# Mutating a helical minibinder against an HxlR-type helix-turn-helix protein

The starting design was a 75-residue helical minibinder, modelled against an HTH hxlR-type domain-containing protein from Asticcacaulis.

Target: MLKELPTREGLMGADVDTIVKAVLGGATVGMNPSDCPVRDVLDHVGGKWSSLILLNLKAKAHRFGELKRAIPDISQRMLTQTLRDQQRDGLISRHVFPTNPPSVEYRLTDLGDSLIVTLSPLMAWAVDHHARILKARAVFEAQSD

Starting binder: SKEEKFEAILDAIYAYLEANDDDDYKFERELDNVDKAEDEEKKKKALKKLLKEVIKYYGLDKDDPEIKEFLDILQ

Modelled complex:
């Protein structure tokens, strides 16, 4: 079985064609989708709520209520679950201070910081090009009748 | 402001839930009632009810100065 993945020194500097080949090469050789690192990250850590939480934590440490107010459309249930998932994945850390009432803060780890920095070109692309998407969407919907 | 005081009380309640590592859905209905309250008076009533349940559930000291301050705010 031939491996087309680059060395362990990393894909961070690789061009997009190399990354696509690595990802698609795994799928074509029968790799279980759940074993694919790219699919795992996109499915579990690249979601809307996950990215918004990491973005807020990039600015400063937050308490739960502060995150809830910063992302007012997130439910308590979804915020709790996403924070647990991010903590489990090593992207954030939970800090409990022995005050009364206790004080609990969430902070980025080095891994979480690396992830949100890596996502910043995507966020910039979204800001720069969202109007083009909206225009294309409107054209499509007008022609579907 | 009154809104800032309500936020501080709500943050303390979240901190009690988080520090005790309780079920993600503990007090979910009561928290939702606070979030959906239409005016300040309804929010105060919902928050007072929630705080009393939290005090009871965690066995918090009603004579603690911070708890007394919260209860005074919500009168």
């Amino acid at each position: 079985m031939l491996k087309e993945l680059p060395t362990r020194e990393g894909l961070m500097g690789a061009d997009v064609d190399t990354i696509v080949k690595a990802v698609l090469g795994g799928a074509t050789v029968g790799m279980n989708p759940s074993d694919c690192p790219v699919r795992d990250v996109l499915d579990h850590v690249g979601g809307k709520w996950s990215s918004l939480i990491l973005l807020n934590l990039k600015a400063k440490a937050h308490r739960f209520g502060e995150l809830k107010r910063a992302i007012p459309d997130i439910s308590q249930r979804m915020l709790t679950q996403t924070l647990r998932d991010q903590q489990r994945d090593g992207l954030i850390s939970r800090h409990v201070f022995p005050t009364n009432p206790p004080s609990v803060e969430y902070r980025l780890t080095d891994l979480g910081d690396s992830l949100i920095v890596t996502l910043s070109p995507l966020m910039a692309w979204a800001v720069d090009h969202h109007a083009r998407i909206l225009k294309a969407r409107a054209v499509f919907e007008a022609q579907s009748d | 402001s009154k809104e800032e005081k309500f936020e501080a009380i709500l943050d303390a309640i979240y901190a009690y839930l988080e520090a005790n590592d309780d079920d993600d859905y503990k007090f979910e209905r009561e928290l939702d009632n606070v979030d959906k309250a239409e005016d300040e008076e309804k929010k105060k009533k919902a928050l007072k009810k929630l705080l009393k349940e939290v005090i009871k559930y965690y066995g918090l000291d009603k004579d603690d100065p911070e708890i007394k301050e919260f209860l005074d705010i919500l009168q």

The binder's first helix lay across the target's F64, G65 and R69 and reached the loop carrying P101 and P102. The binder's next loop and second helix faced the target's Q76, R77, T80 and R84, while a later loop met its N100. All structures and outcomes here were computed, so they are plausible but untested. Mutations always refer to the binder, and each candidate was built on the best design so far and compared with it.

## Helices 1 and 2 across the target's face

The first candidate combined A12I, E18P and E28M. A12 had rested on the target's P101, and E28 had grazed Q76 and R77. E18 had packed against F64, V104 and Y106, with hydrogen bonds to Y106 and, through a backbone contact, R94. With these mutations, predicted affinity fell, and no reliable pose emerged. Proline disrupts helices, which makes E18P a suspect, though its effect was not isolated.

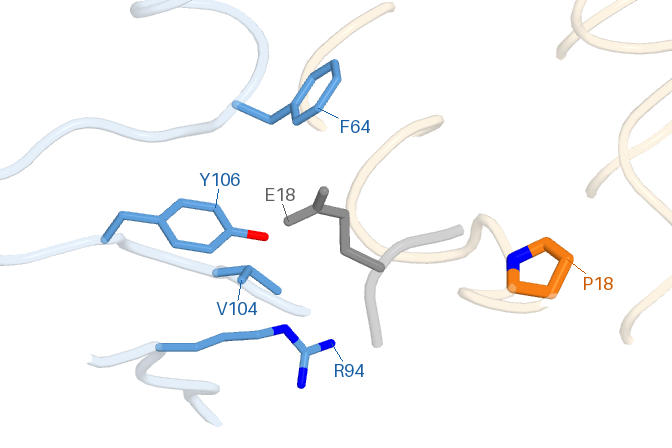
E18P laid onto the earlier pose near the target's F64, R94, V104 and Y106, with the old side chain gray, the new one orange and target residues blue. Dashes in these pictures mark polar contacts in a single prediction; the discussion ignores those that don't recur across predictions.

Next, Y16L replaced a tyrosine that lay against the target's P101 and P102. Swapped in, it severely impaired predicted binding, and the model could not place the binder with confidence. Aromatic rings stack well on prolines, and leucine probably could not supply that flat surface.

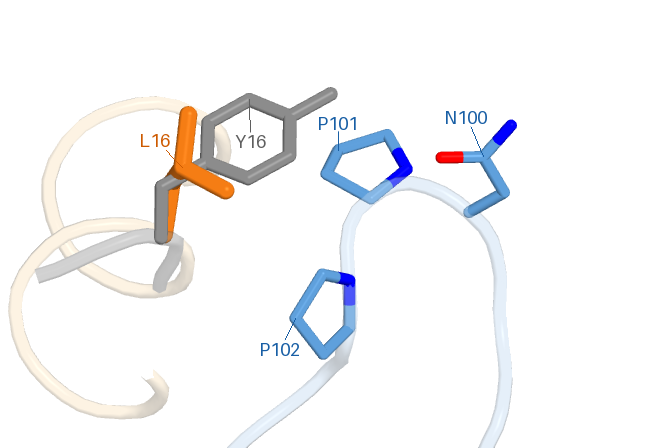
Y16L beside the target's N100, P101 and P102.

L31Y changed a helix 2 leucine that touched the target's Q76. The prediction was unfavorable, again without a dependable pose. The larger ring may have been too bulky for this spot.

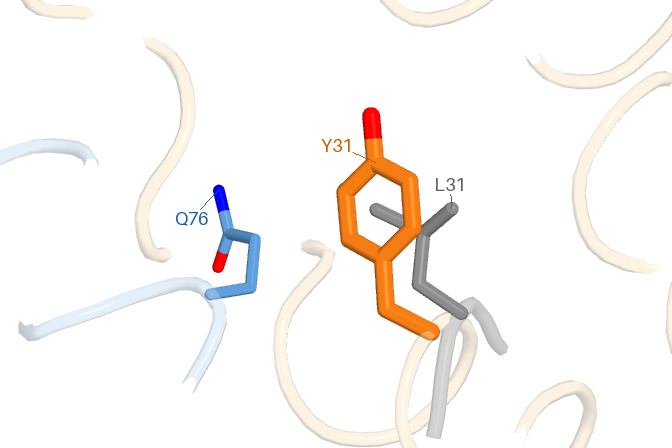
L31Y next to the target's Q76.

Y14T altered the tyrosine covering the target's F64 and G65. Edited this way, the binder was expected to bind far less strongly, and its placement became uncertain. Glycine leaves room for a ring to lie close to the backbone, a space that threonine is probably too short to fill.

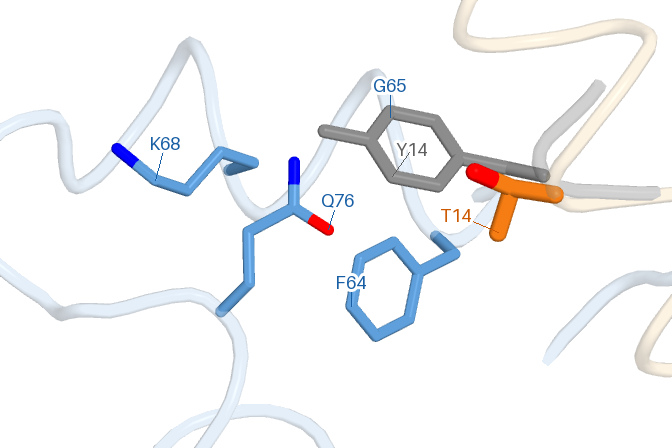
Y14T with the target's F64, G65, K68 and Q76.

Y14F and L31D then changed both the ring over the target's F64 and G65 and the leucine against Q76. Predicted affinity dropped sharply, with no convincing pose. Either the missing hydroxyl or the new charge at a packing position could have been responsible, so phenylalanine alone remained untested.

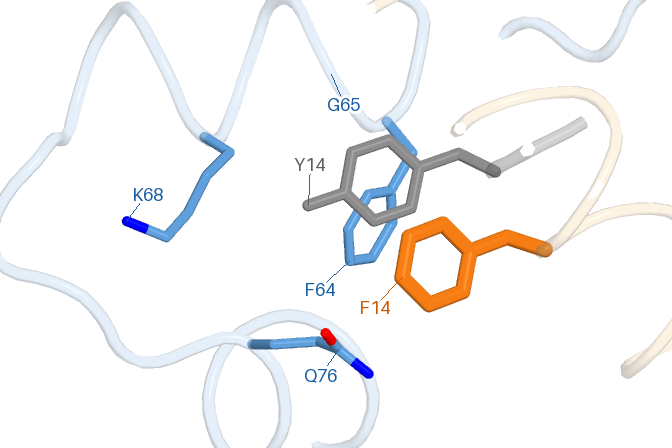
Y14F with the target's F64, G65, K68 and Q76.

## The loops and helix 4

The next candidate carried D24Y, Y25L and E66Q. D24 had touched the target's T80 and formed a salt bridge with R84, Y25 had leaned on R77, and E66 had brushed N100 and P101. Together they left modelled binding about the same, and none was kept. Y24 retained T80 but lost R84, L25 scarcely reached R77, and Q66 settled against P101. Gains and losses may have cancelled, or these contacts may have mattered little.

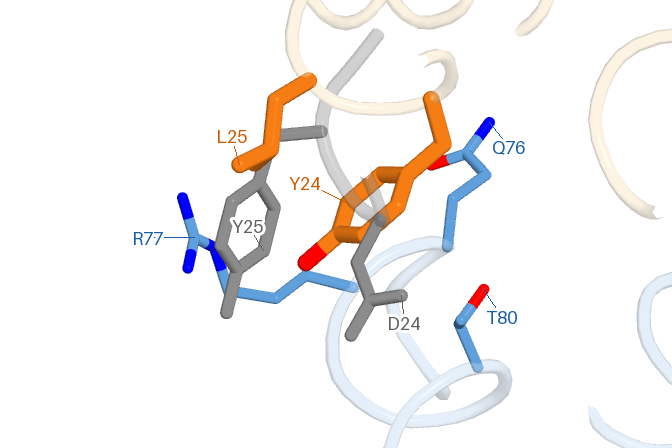
D24Y and Y25L near the target's Q76, R77 and T80, with the old binder laid onto the new pose.

E69K reversed a charge in the binder's helix 4, at a position with no steady hold on the target. The prediction was favorable, and the mutation was carried forward. The lysine made no lasting contact either, so the interface did not explain the gain. A better charge balance within this acidic binder is one possibility.

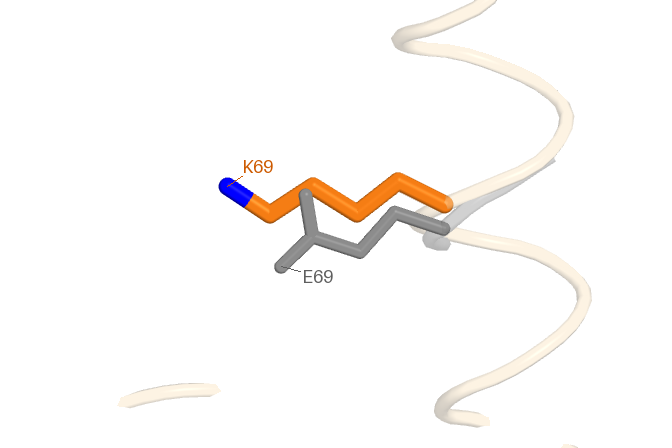
E69K, with no target residue close enough to be drawn.

D64H replaced a loop aspartate that hydrogen-bonded to the target's N100. This version was expected to bind less strongly. Histidine found no stable partner, suggesting that the short carboxylate was better placed to meet the asparagine's amide.

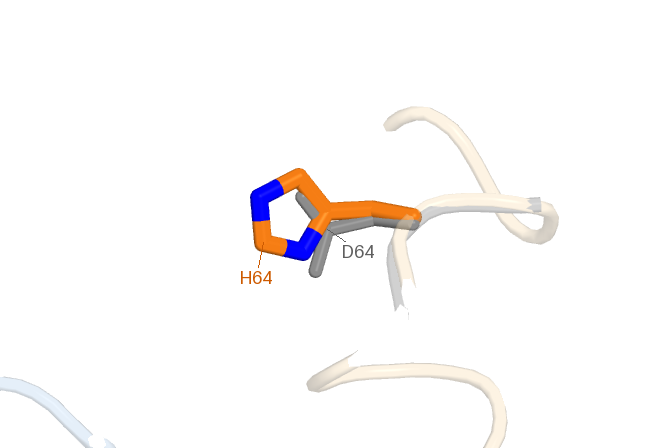
D64H with the old binder laid onto the new pose and no target residue near enough to be drawn.

L17I and E28N came together. L17 had only skimmed the target's Q76, while E28 by now packed against R77 and formed a salt bridge with it. Predicted affinity rose, and both were kept. I17 had no steady target contact, and N28 merely grazed Q76 and R77. Elsewhere, the binder's E66 gained packing on N100 and its E7 lost packing on R69. These shifts offered no clear explanation, although the salt bridge from position 28 appeared dispensable.

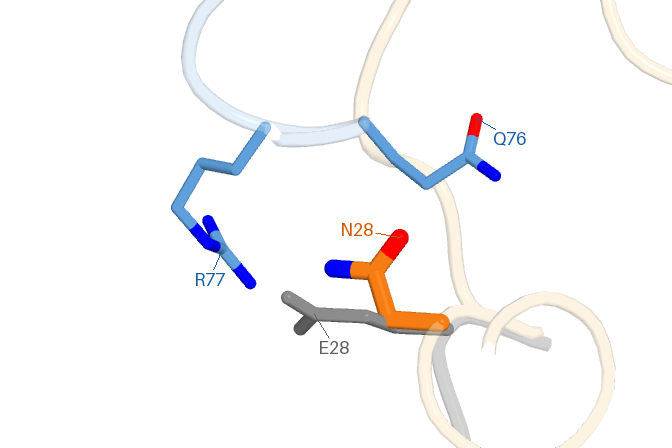
E28N beside the target's Q76 and R77.

## The contacts with the target's arginines

D11E, E18D and D22N were three conservative mutations. D11 had formed salt bridges with the target's R63 and R69, E18 had sat among F64, R94, V104 and Y106, and D22 had made a backbone hydrogen bond with R84. The set badly impaired predicted binding. D18 kept the same contacts, but E11 bridged only R69, N22 hardly touched T80 and R84, and the binder's D23 came off R84. The weakened arginine contacts may have caused the drop, though no single mutation could be blamed.

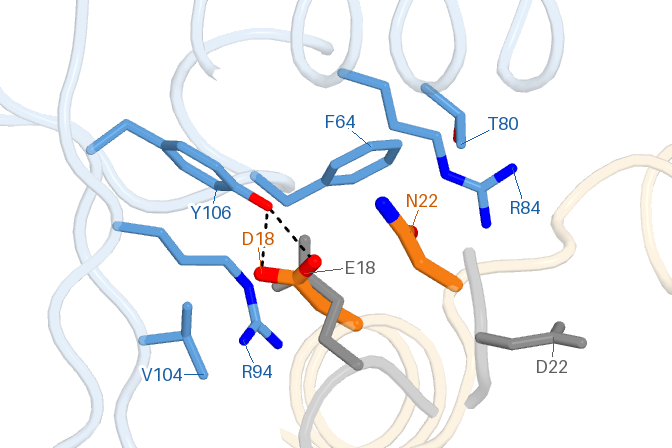
E18D and D22N with the target's F64, T80, R84, R94, V104 and Y106.

Another candidate combined D22H, L31V and E66V. D22 had bonded to the target's R84, L31 had touched Q76, and E66 had packed against N100 and P101. The computed result was favorable, and all three were carried forward. H22 lay against R94 instead, V31 still met Q76, and V66 held N100. The binder's E7 also regained packing on R69 and formed a salt bridge with it. The new arginine contacts may have compensated for leaving R84, but the credit belonged to the group.

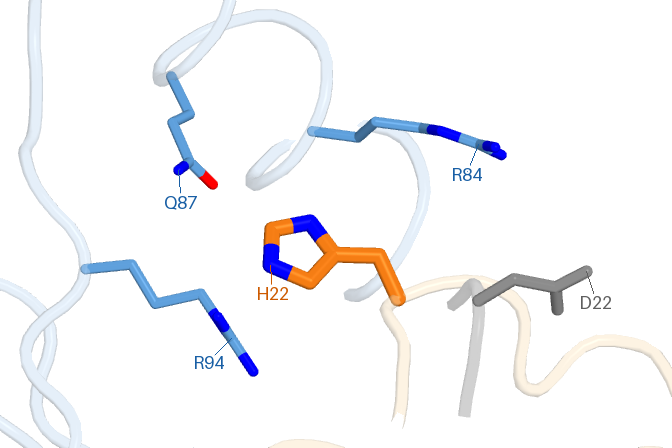
D22H among the target's R84, Q87 and R94.

E7W and V31L then replaced the glutamate paired with the target's R69 and restored the leucine facing Q76. The binder was predicted to bind less strongly. W7 still packed against R69 but could form no salt bridge, while L31 kept its contact with Q76. The lost charge pair was a plausible cause, although the reversion may have contributed.

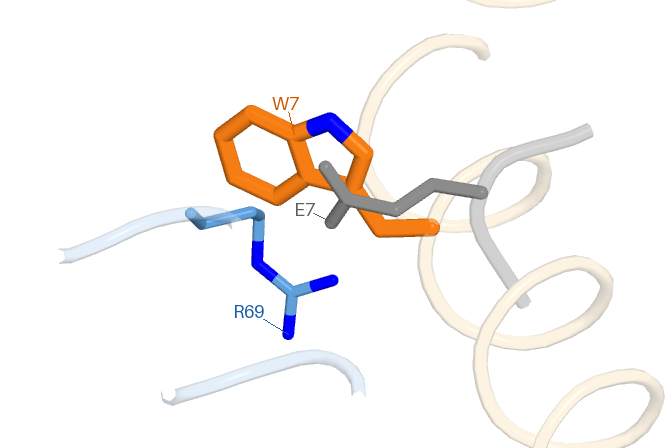
E7W against the target's R69.

## Helix 1 at the target's strands and proline loop

E18L changed a glutamate that now packed against the target's F64 and V104, hydrogen-bonded to Y106, and held R94 by both a salt bridge and a backbone hydrogen bond. Predicted affinity held roughly steady, and E18 stayed. Leucine preserved the packing and the backbone bond while losing the other polar contacts. The charge therefore seemed optional, perhaps because greasier packing made up for it.

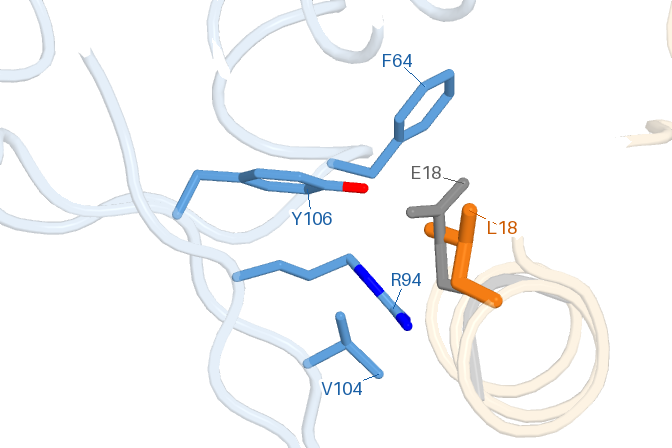
E18L among the target's F64, R94, V104 and Y106.

Y16E and V31I altered the ring on the target's P101 and P102 and the valine beside Q76. The pair greatly impaired predicted binding and left no trustworthy pose. Given the earlier result with Y16L, losing the ring was the likelier cause, though V31I was not tested alone.

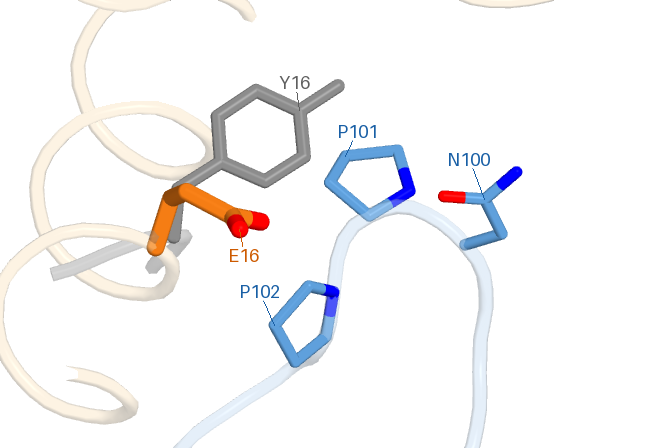
Y16E beside the target's N100, P101 and P102.

A19V enlarged an alanine resting on the target's P102. The prediction was favorable, and valine was kept. It still packed against P102, and its extra methyl groups probably filled that nonpolar corner more fully. Farther away, the binder's D11 regained its salt bridge with R63 and its N28 hydrogen-bonded to the backbone of R77, suggesting a small change in seating.

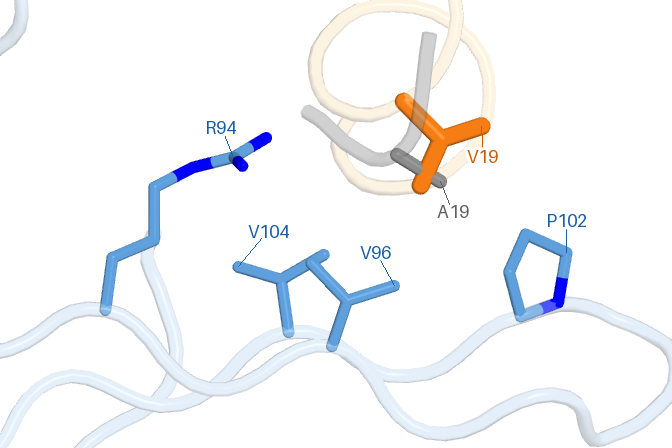
A19V with the target's R94, V96, P102 and V104.

A15T and Y25N changed an alanine against the target's P102 and a tyrosine spanning R77 and T80. With both, the binder was expected to bind less strongly. T15 kept P102, but N25 reached only R77, and the D11 bridge to R63 and the N28 bond to R77 disappeared. Either crowding at position 15 or the smaller residue at 25 could have shifted the binder.

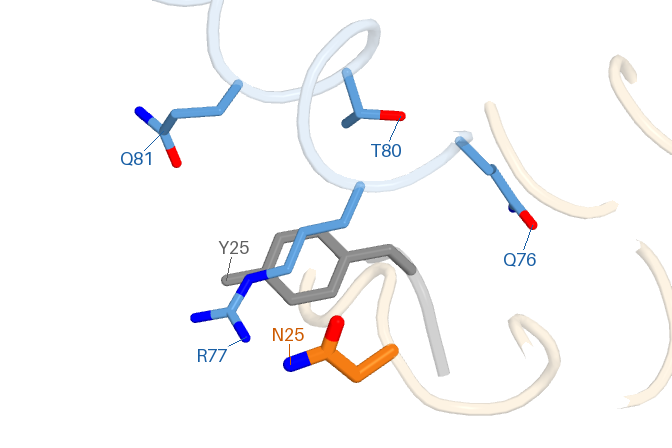
Y25N near the target's Q76, R77, T80 and Q81.

## The whole interface

The best design overall was the A19V candidate, which also carried L17I, D22H, E28N, L31V, E66V and E69K. It was predicted to bind far better than the start, with a confidently modelled interface.

Final binder: SKEEKFEAILDAIYAYIEVNDHDDYKFNREVDNVDKAEDEEKKKKALKKLLKEVIKYYGLDKDDPVIKKFLDILQ

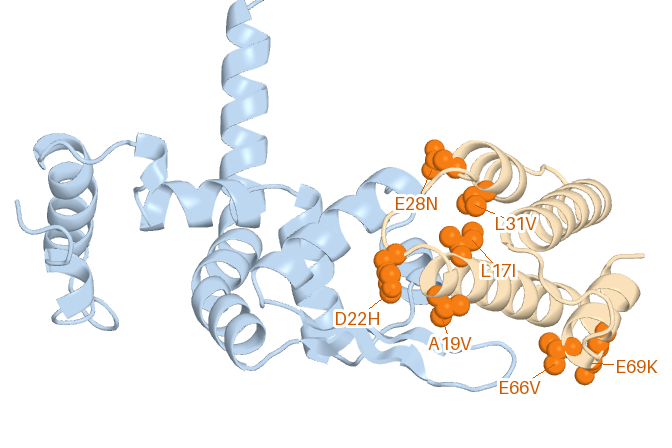
The final complex, with the target pale blue, the binder pale orange and side chains that differ from the start as orange spheres.

The predictions favor a binder anchored by helix 1, with Y14 over the target's F64 and G65 and Y16 against its P101 and P102. Small nonpolar residues complete that patch, with alanine at binder positions 12 and 15 and valine at 19. Position 18 accepts glutamate or leucine against the target's F64 and V104.

Around this core, the models favor acidic E7 and D11 facing the target's R69 and R63, and D64 bonding to its N100. The binder's H22 on R94, Y25 on R77 and T80, and compact V31 on Q76 also fit, though their support comes from combined mutations. The predictions argue against removing either helix 1 ring, placing tyrosine at 31 or histidine at 64, and, less certainly, putting proline in helix 1.